User: What surface does this minibinder cover on its target, a bacterial RNA-binding S4 domain-containing protein?

Target sequence: MRLDVWLSKVCLVRSRSQAKAGCHSGKILLGDAPVKESHELRPGEELTLIFPQRELRLRVLDIPAGNVARRDAPSYYALLGERTLPREF

Starting binder: QSTREQFREVVRIATEIASRLGPAGRREAEDNIFWWKLDFEHDPNEDVVDEMREFAEELQRIANQ

Modelled complex:
């Protein structure tokens, strides 16, 4: 499944356009490496999501076969960690 | 320009509403606002403005209980 599709289905972004923008701006990473929104995502791969004041690390647990109810979305990944980023001065 | 000005206004509105939510709700709202800001910077268009406006209305309903 494309990374942008997966992120949208599991409610980590609200649209594939957001996922594309995140990948192109370096705010969505495969592990610590750049990734395209078209990347074929597999279980066991790790993603890093970078927000202004924090960074999330997660592992892909499963690829949905169809639509995902919002309440079920967290079952598709494991949150490995969160760290606070310093504010830029 | 109307589209960029509309986007800035919707960002301001959504941010204000988000500041009135509980800690978990505020964090989620701020994450979503961040993704829309990235989207608009990458590809400025009216569809992103409209999507964010709908989100701001959703936040307002949540804030109103």
């Amino acid at each position: 499944m494309r990374l942008d599709v997966w992120l949208s289905k599991v409610c980590l972004v609200r649209s594939r356009s957001q996922a594309k923008a995140g990948c192109h701006s370096g705010k969505i990473l495969l592990g610590d490496a750049p990734v395209k929104e078209s990347h074929e995502l597999r279980p066991g791969e790790e993603l890093t999501l970078i927000f202004p004041q924090r960074e999330l690390r997660l592992r892909v647990l499963d690829i949905p076969a169809g639509n995902v109810a919002r309440r079920d979305a967290p079952s598709y990944y494991a949150l490995l960690g969160e760290r606070t980023l310093p504010r830029e001065f | 320009q109307s589209t960029r000005e509309q986007f800035r206004e919707v960002v301001r509105i959504a941010t204000e509403i988000a500041s009135r939510l509980g800690p978990a709700g505020r964090r989620e709202a701020e994450d979503n606002i961040f993704w829309w800001k990235l989207d608009f910077e990458h590809d400025p268009n009216e569809d992103v403005v409209d999507e964010m406006r709908e989100f701001a209305e959703e936040l307002q309903r949540i804030a109103n209980q």

Model: Mainly through its second helix, it covers the target's loop around Arg14, the helix from Ser17 to His24, Lys27, and the stretch from Phe51 to Arg54. The structures and outcomes here all come from a prediction model, and none is a laboratory measurement.

User: Binder Asp31 lies against target Phe51 and forms a salt bridge with target Arg54. What does Asp31→Gln do?

Model: It is predicted to impair binding severely, and the mutant cannot be placed reliably on the target. Glutamine is longer and neutral, so losing the charge pairing is a likely cause.

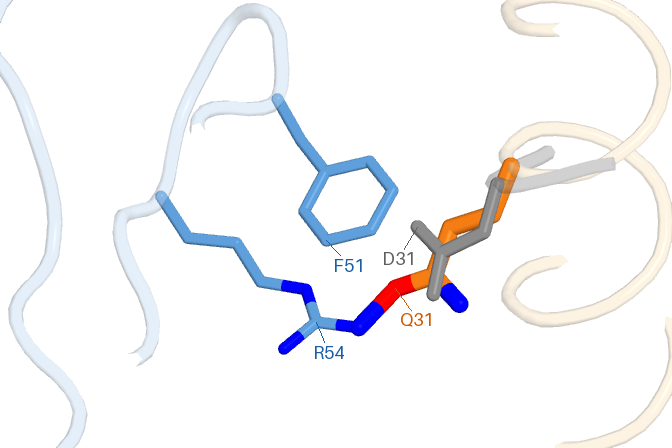
Asp31→Gln near Phe51 and Arg54, with the old side chain gray, the new one orange and target residues blue. The close-ups each come from a single predicted structure, whose polar contacts are dashed; the description keeps to bonds found in a majority of the models.

User: In the binder's third helix, Phe55 rests on target Arg14. What about Phe55→Tyr?

Model: Predicted binding is improved, making this mutant the current lead. The ring still meets Arg14. Tyrosine may suit this polar setting better, though no new contact explains the gain.

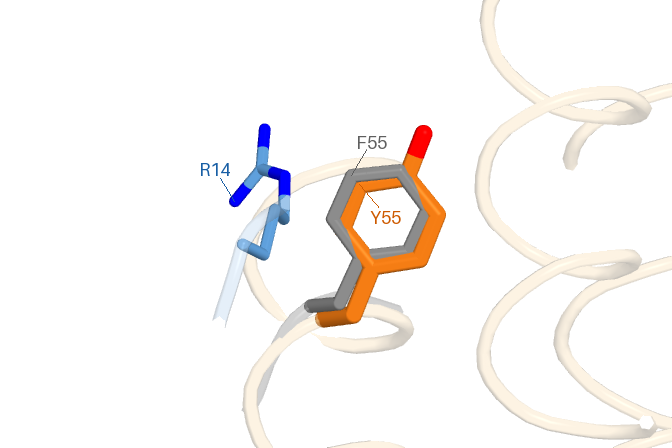
Phe55→Tyr beside target Arg14.

User: And Trp36→Tyr, where the tryptophan touches target Arg14 and Gln18?

Model: This is predicted to improve binding and is carried forward. Tyr36 packs against Arg14 and hydrogen-bonds to it, while binder Asn32 and Trp35 pick up contacts with target Arg14 and Val13, respectively. The smaller ring may let its neighbors settle closer.

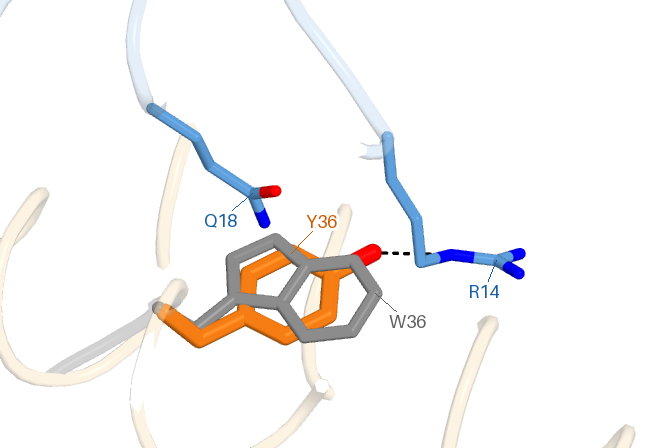
Trp36→Tyr with target Arg14 and Gln18.

User: Binder Leu38 leans on target Lys27. How does Leu38→Arg fare?

Model: Predicted binding is sharply reduced, with no dependable bound arrangement. Leucine probably fits against the hydrocarbon part of the lysine, whereas arginine brings extra length and a repelling charge.

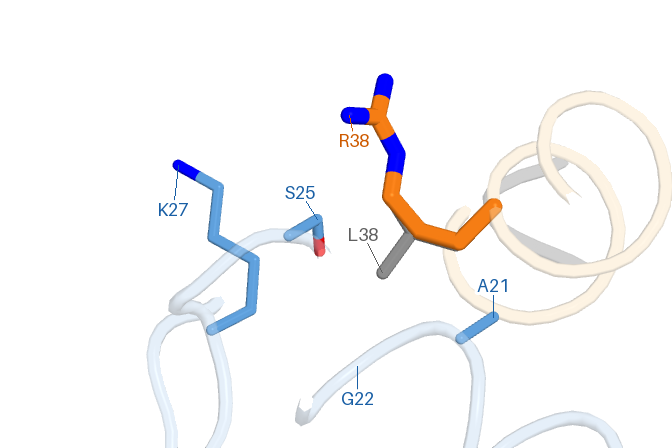
Leu38→Arg near target Ala21, Gly22, Ser25 and Lys27.

User: Binder Asp39 hydrogen-bonds to target Ser17 and packs against it and Gln18. What happens with Asp39→Ser?

Model: The replacement is predicted to impair binding greatly. Serine keeps the hydrogen bond and the Gln18 contact but loses the packing on Ser17. Aspartate's negative charge may matter here, near the start of a target helix on a basic surface.

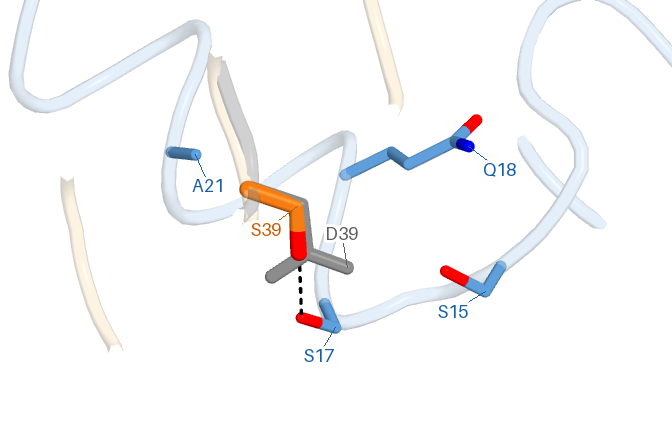
Asp39→Ser with target Ser15, Ser17, Gln18 and Ala21.

User: Binder His42 touches target Lys20, Ala21 and His24, hydrogen-bonding to the last. What of His42→Asn?

Model: Predicted binding is essentially unchanged, so the current lead keeps histidine. Asparagine retains the Ala21 contact and the hydrogen bond, suggesting that the rest of the packing adds little.

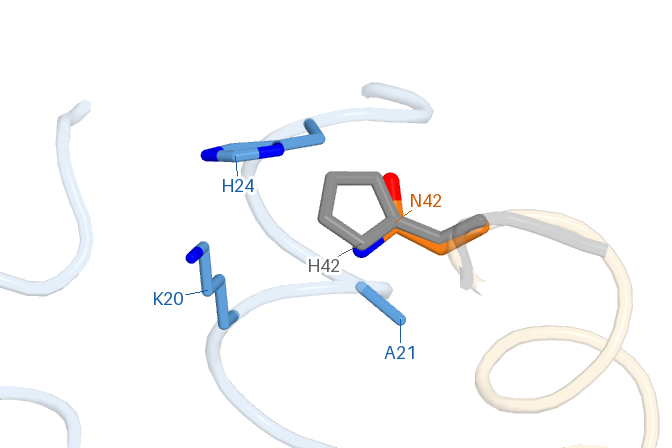
His42→Asn facing target Lys20, Ala21 and His24.

User: What about Arg27→His/Tyr55→Phe? Binder Arg27 lies against the like-charged target Arg54, and Tyr55 against target Arg14.

Model: Together they are predicted to impair binding. His27 makes no lasting target contact, while Phe55 still meets Arg14. The pair undoes an earlier gain at position 55, so the histidine's own effect is unclear.

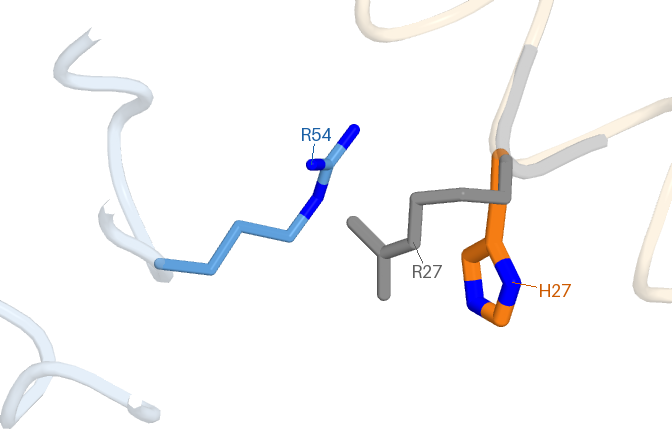
Arg27→His beside target Arg54.

User: Binder Trp35 spans target Val13, Gln18, Lys27, Ile28 and Phe51. What does Trp35→Thr do?

Model: Predicted binding is reduced. Threonine reaches only Gln18, and is probably too short and polar to cover the hydrophobic patch around Val13 and Phe51.

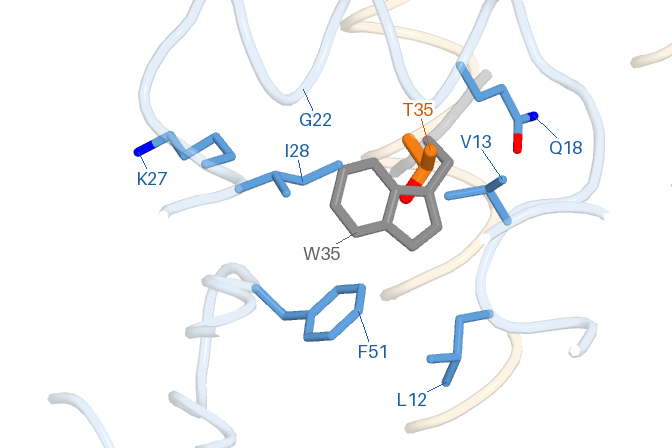
Trp35→Thr among target Val13, Gln18, Lys27, Ile28 and Phe51.

User: And Glu58→Tyr, where the binder's glutamate forms a salt bridge with target Arg14?

Model: That is predicted to impair binding. Tyrosine finds no stable contact with the target, so the charge pairing appears to be lost with nothing in return.

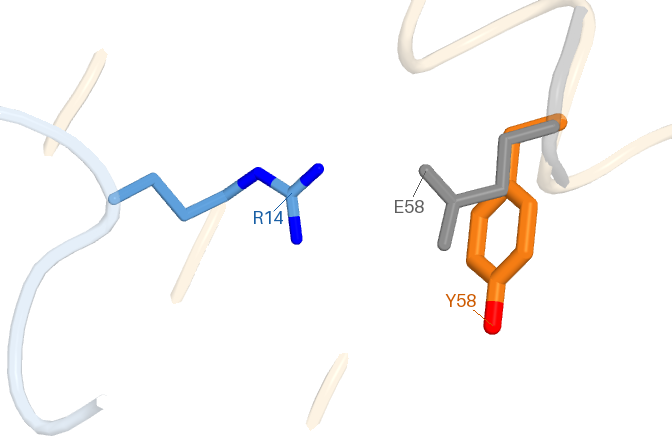
Glu58→Tyr near target Arg14.

User: Binder Phe34 sits on target Lys27, Phe51 and Pro52, and His42 on Lys20, Ala21 and His24. How does Phe34→Met/His42→Ile fare?

Model: Predicted binding is greatly reduced. Met34 loses Lys27, and Ile42 loses Lys20 and the hydrogen bond to His24. A flat ring may cover the surface at position 34 better, but neither replacement is tested alone.

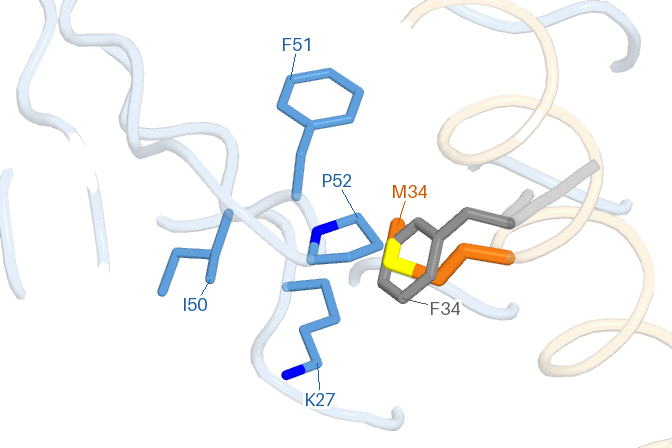
Phe34→Met with target Lys27, Ile50, Phe51 and Pro52.

User: Binder Asn32 contacts target Arg14, and binder Glu51 only grazes target Ser15. What about Asn32→Gln/Glu51→Gln?

Model: The pair is predicted to improve binding, and both enter the current lead. Gln32 keeps Arg14 and adds a hydrogen bond to target Gln18, while Gln51 remains marginal. Binder Trp35 also gains a hydrogen bond to the backbone of target Leu12. The longer reach of Gln32 may help, though the two effects cannot be separated.

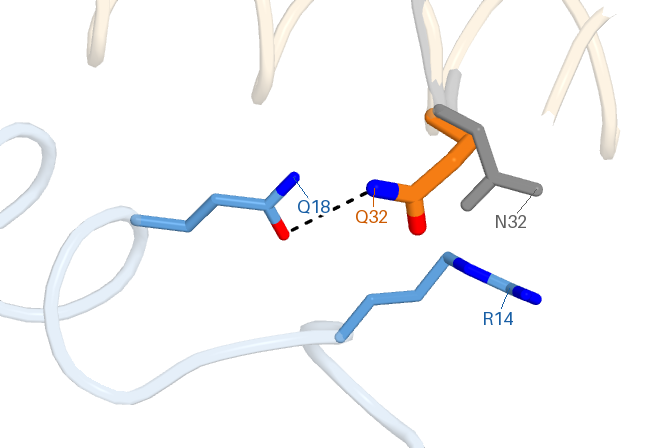
Asn32→Gln with target Arg14 and Gln18.

User: What does Asp39→Asn do to the binder's hold on target Ser17 and Gln18?

Model: Predicted binding is reduced. Asparagine preserves the hydrogen bond and packing there, although binder Gln32 loses its bond to Gln18. Since both serine and the similarly shaped asparagine fall short, the negative charge probably matters.

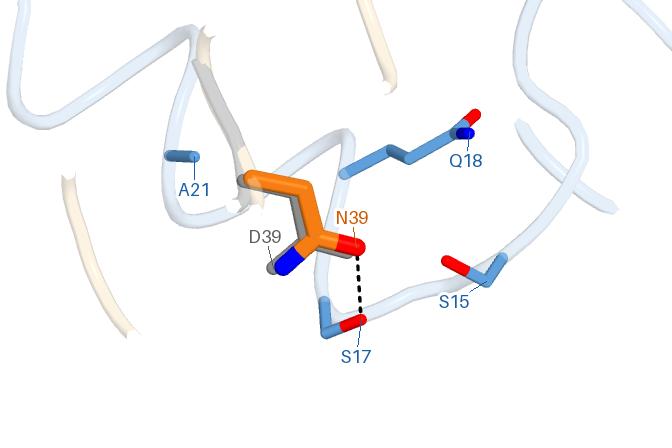
Asp39→Asn with target Ser15, Ser17, Gln18 and Ala21.

User: Binder Trp35 now bonds to target Leu12 as well as touching Val13, Gln18, Lys27, Ile28 and Phe51. What happens with Trp35→Leu?

Model: It is predicted to improve binding and joins the current lead. Leucine keeps only Val13, Gln18 and Phe51. Binder Arg27 also loses a salt bridge to target Glu82, and Tyr36 its packing on Arg14. The contacts alone do not explain the gain, but leucine may cover the hydrophobic patch with less crowding.

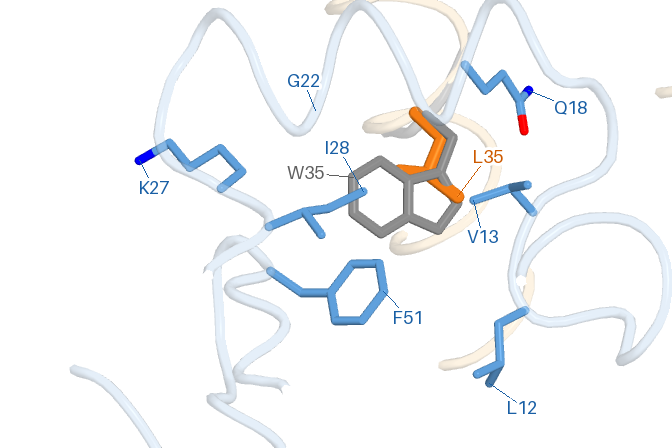
Trp35→Leu among target Leu12, Val13, Gln18, Lys27, Ile28 and Phe51.

User: And Leu35→Ser, at that same patch of target Val13, Gln18 and Phe51?

Model: Predicted binding is drastically reduced, and the binder's placement becomes uncertain. Like threonine, serine probably offers too little nonpolar surface.

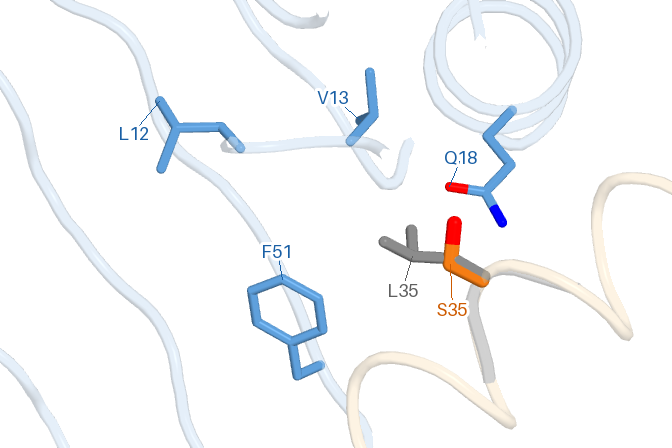
Leu35→Ser laid onto the earlier design's pose, near target Leu12, Val13, Gln18 and Phe51.

User: How about His42→Leu, given the histidine's packing on target Lys20, Ala21 and His24 and its hydrogen bond to His24?

Model: Predicted binding stays about the same, and histidine remains. Leucine touches all three without the hydrogen bond, which therefore seems dispensable. Elsewhere, binder Tyr36 regains a hydrogen bond to target Arg14.

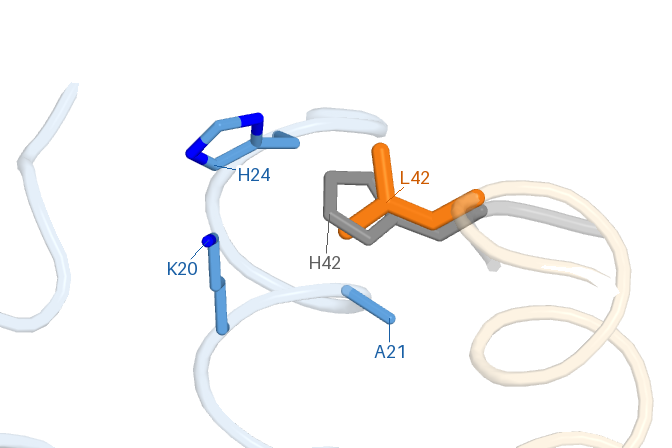
His42→Leu facing target Lys20, Ala21 and His24.

User: What does Leu38→Tyr do where the binder meets target Lys27?

Model: It is predicted to impair binding severely, leaving no trustworthy model of the complex. Neutral tyrosine and charged arginine both fare badly, which suggests that this spot has little room for a larger or more polar side chain.

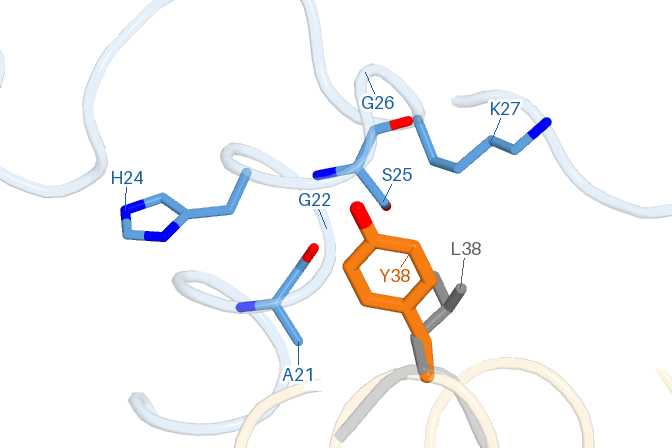
Leu38→Tyr laid onto the earlier design's pose, near target Ala21, Gly22, Ser25 and Lys27.

User: And His42→Tyr, against target Lys20, Ala21 and His24?

Model: Predicted binding is practically unchanged, so the replacement is not kept. Tyrosine packs on the same residues without the hydrogen bond, consistent with a tolerant position.

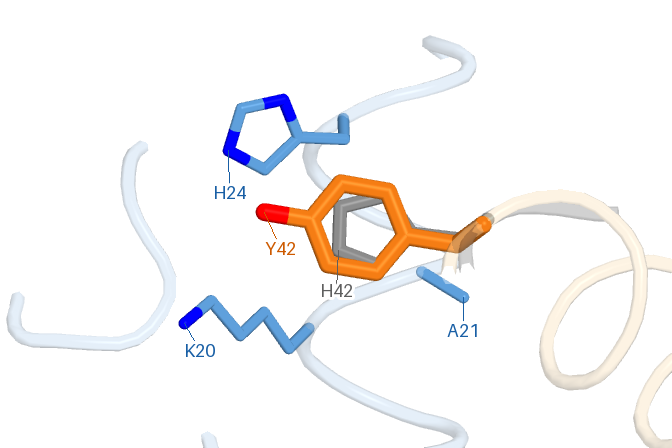
His42→Tyr facing target Lys20, Ala21 and His24.

User: Which design is best overall?

Model: The one carrying Asn32→Gln/Trp35→Leu/Trp36→Tyr/Glu51→Gln/Phe55→Tyr. Its interface is modelled with confidence, and predicted binding is greatly improved over the start.

Final binder: QSTREQFREVVRIATEIASRLGPAGRREAEDQIFLYKLDFEHDPNEDVVDQMREYAEELQRIANQ

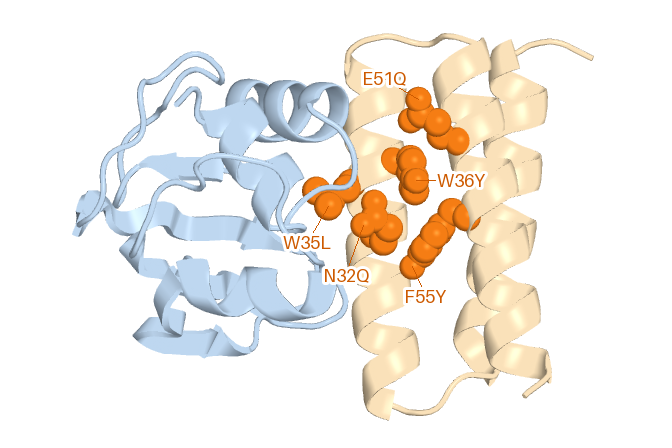
The final complex, with the target pale blue, the binder pale orange and side chains that differ from the start as orange spheres.

User: So what does this target want from a binder?

Model: The predictions favor a hydrophobic center flanked by acidic residues. At binder position 35, leucine suits target Val13 and Phe51 better than tryptophan, and small polar residues should be avoided. Leu38 suits target Lys27, where arginine and tyrosine are costly. Phe34, over target Phe51 and Pro52, looks worth keeping, though that evidence comes from a double mutant.

Around this center, the predictions favor negative charges on the binder: Asp31 for target Arg54, Asp39 for target Ser17, and Glu58 for target Arg14. Every neutral replacement tried at these positions reduces predicted binding. Near target Arg14 and Gln18, tyrosines are preferred at binder positions 36 and 55, and Gln32 is favored at least together with Gln51. Binder position 42 is the flexible one, with histidine, asparagine, leucine and tyrosine all predicted to serve about equally well.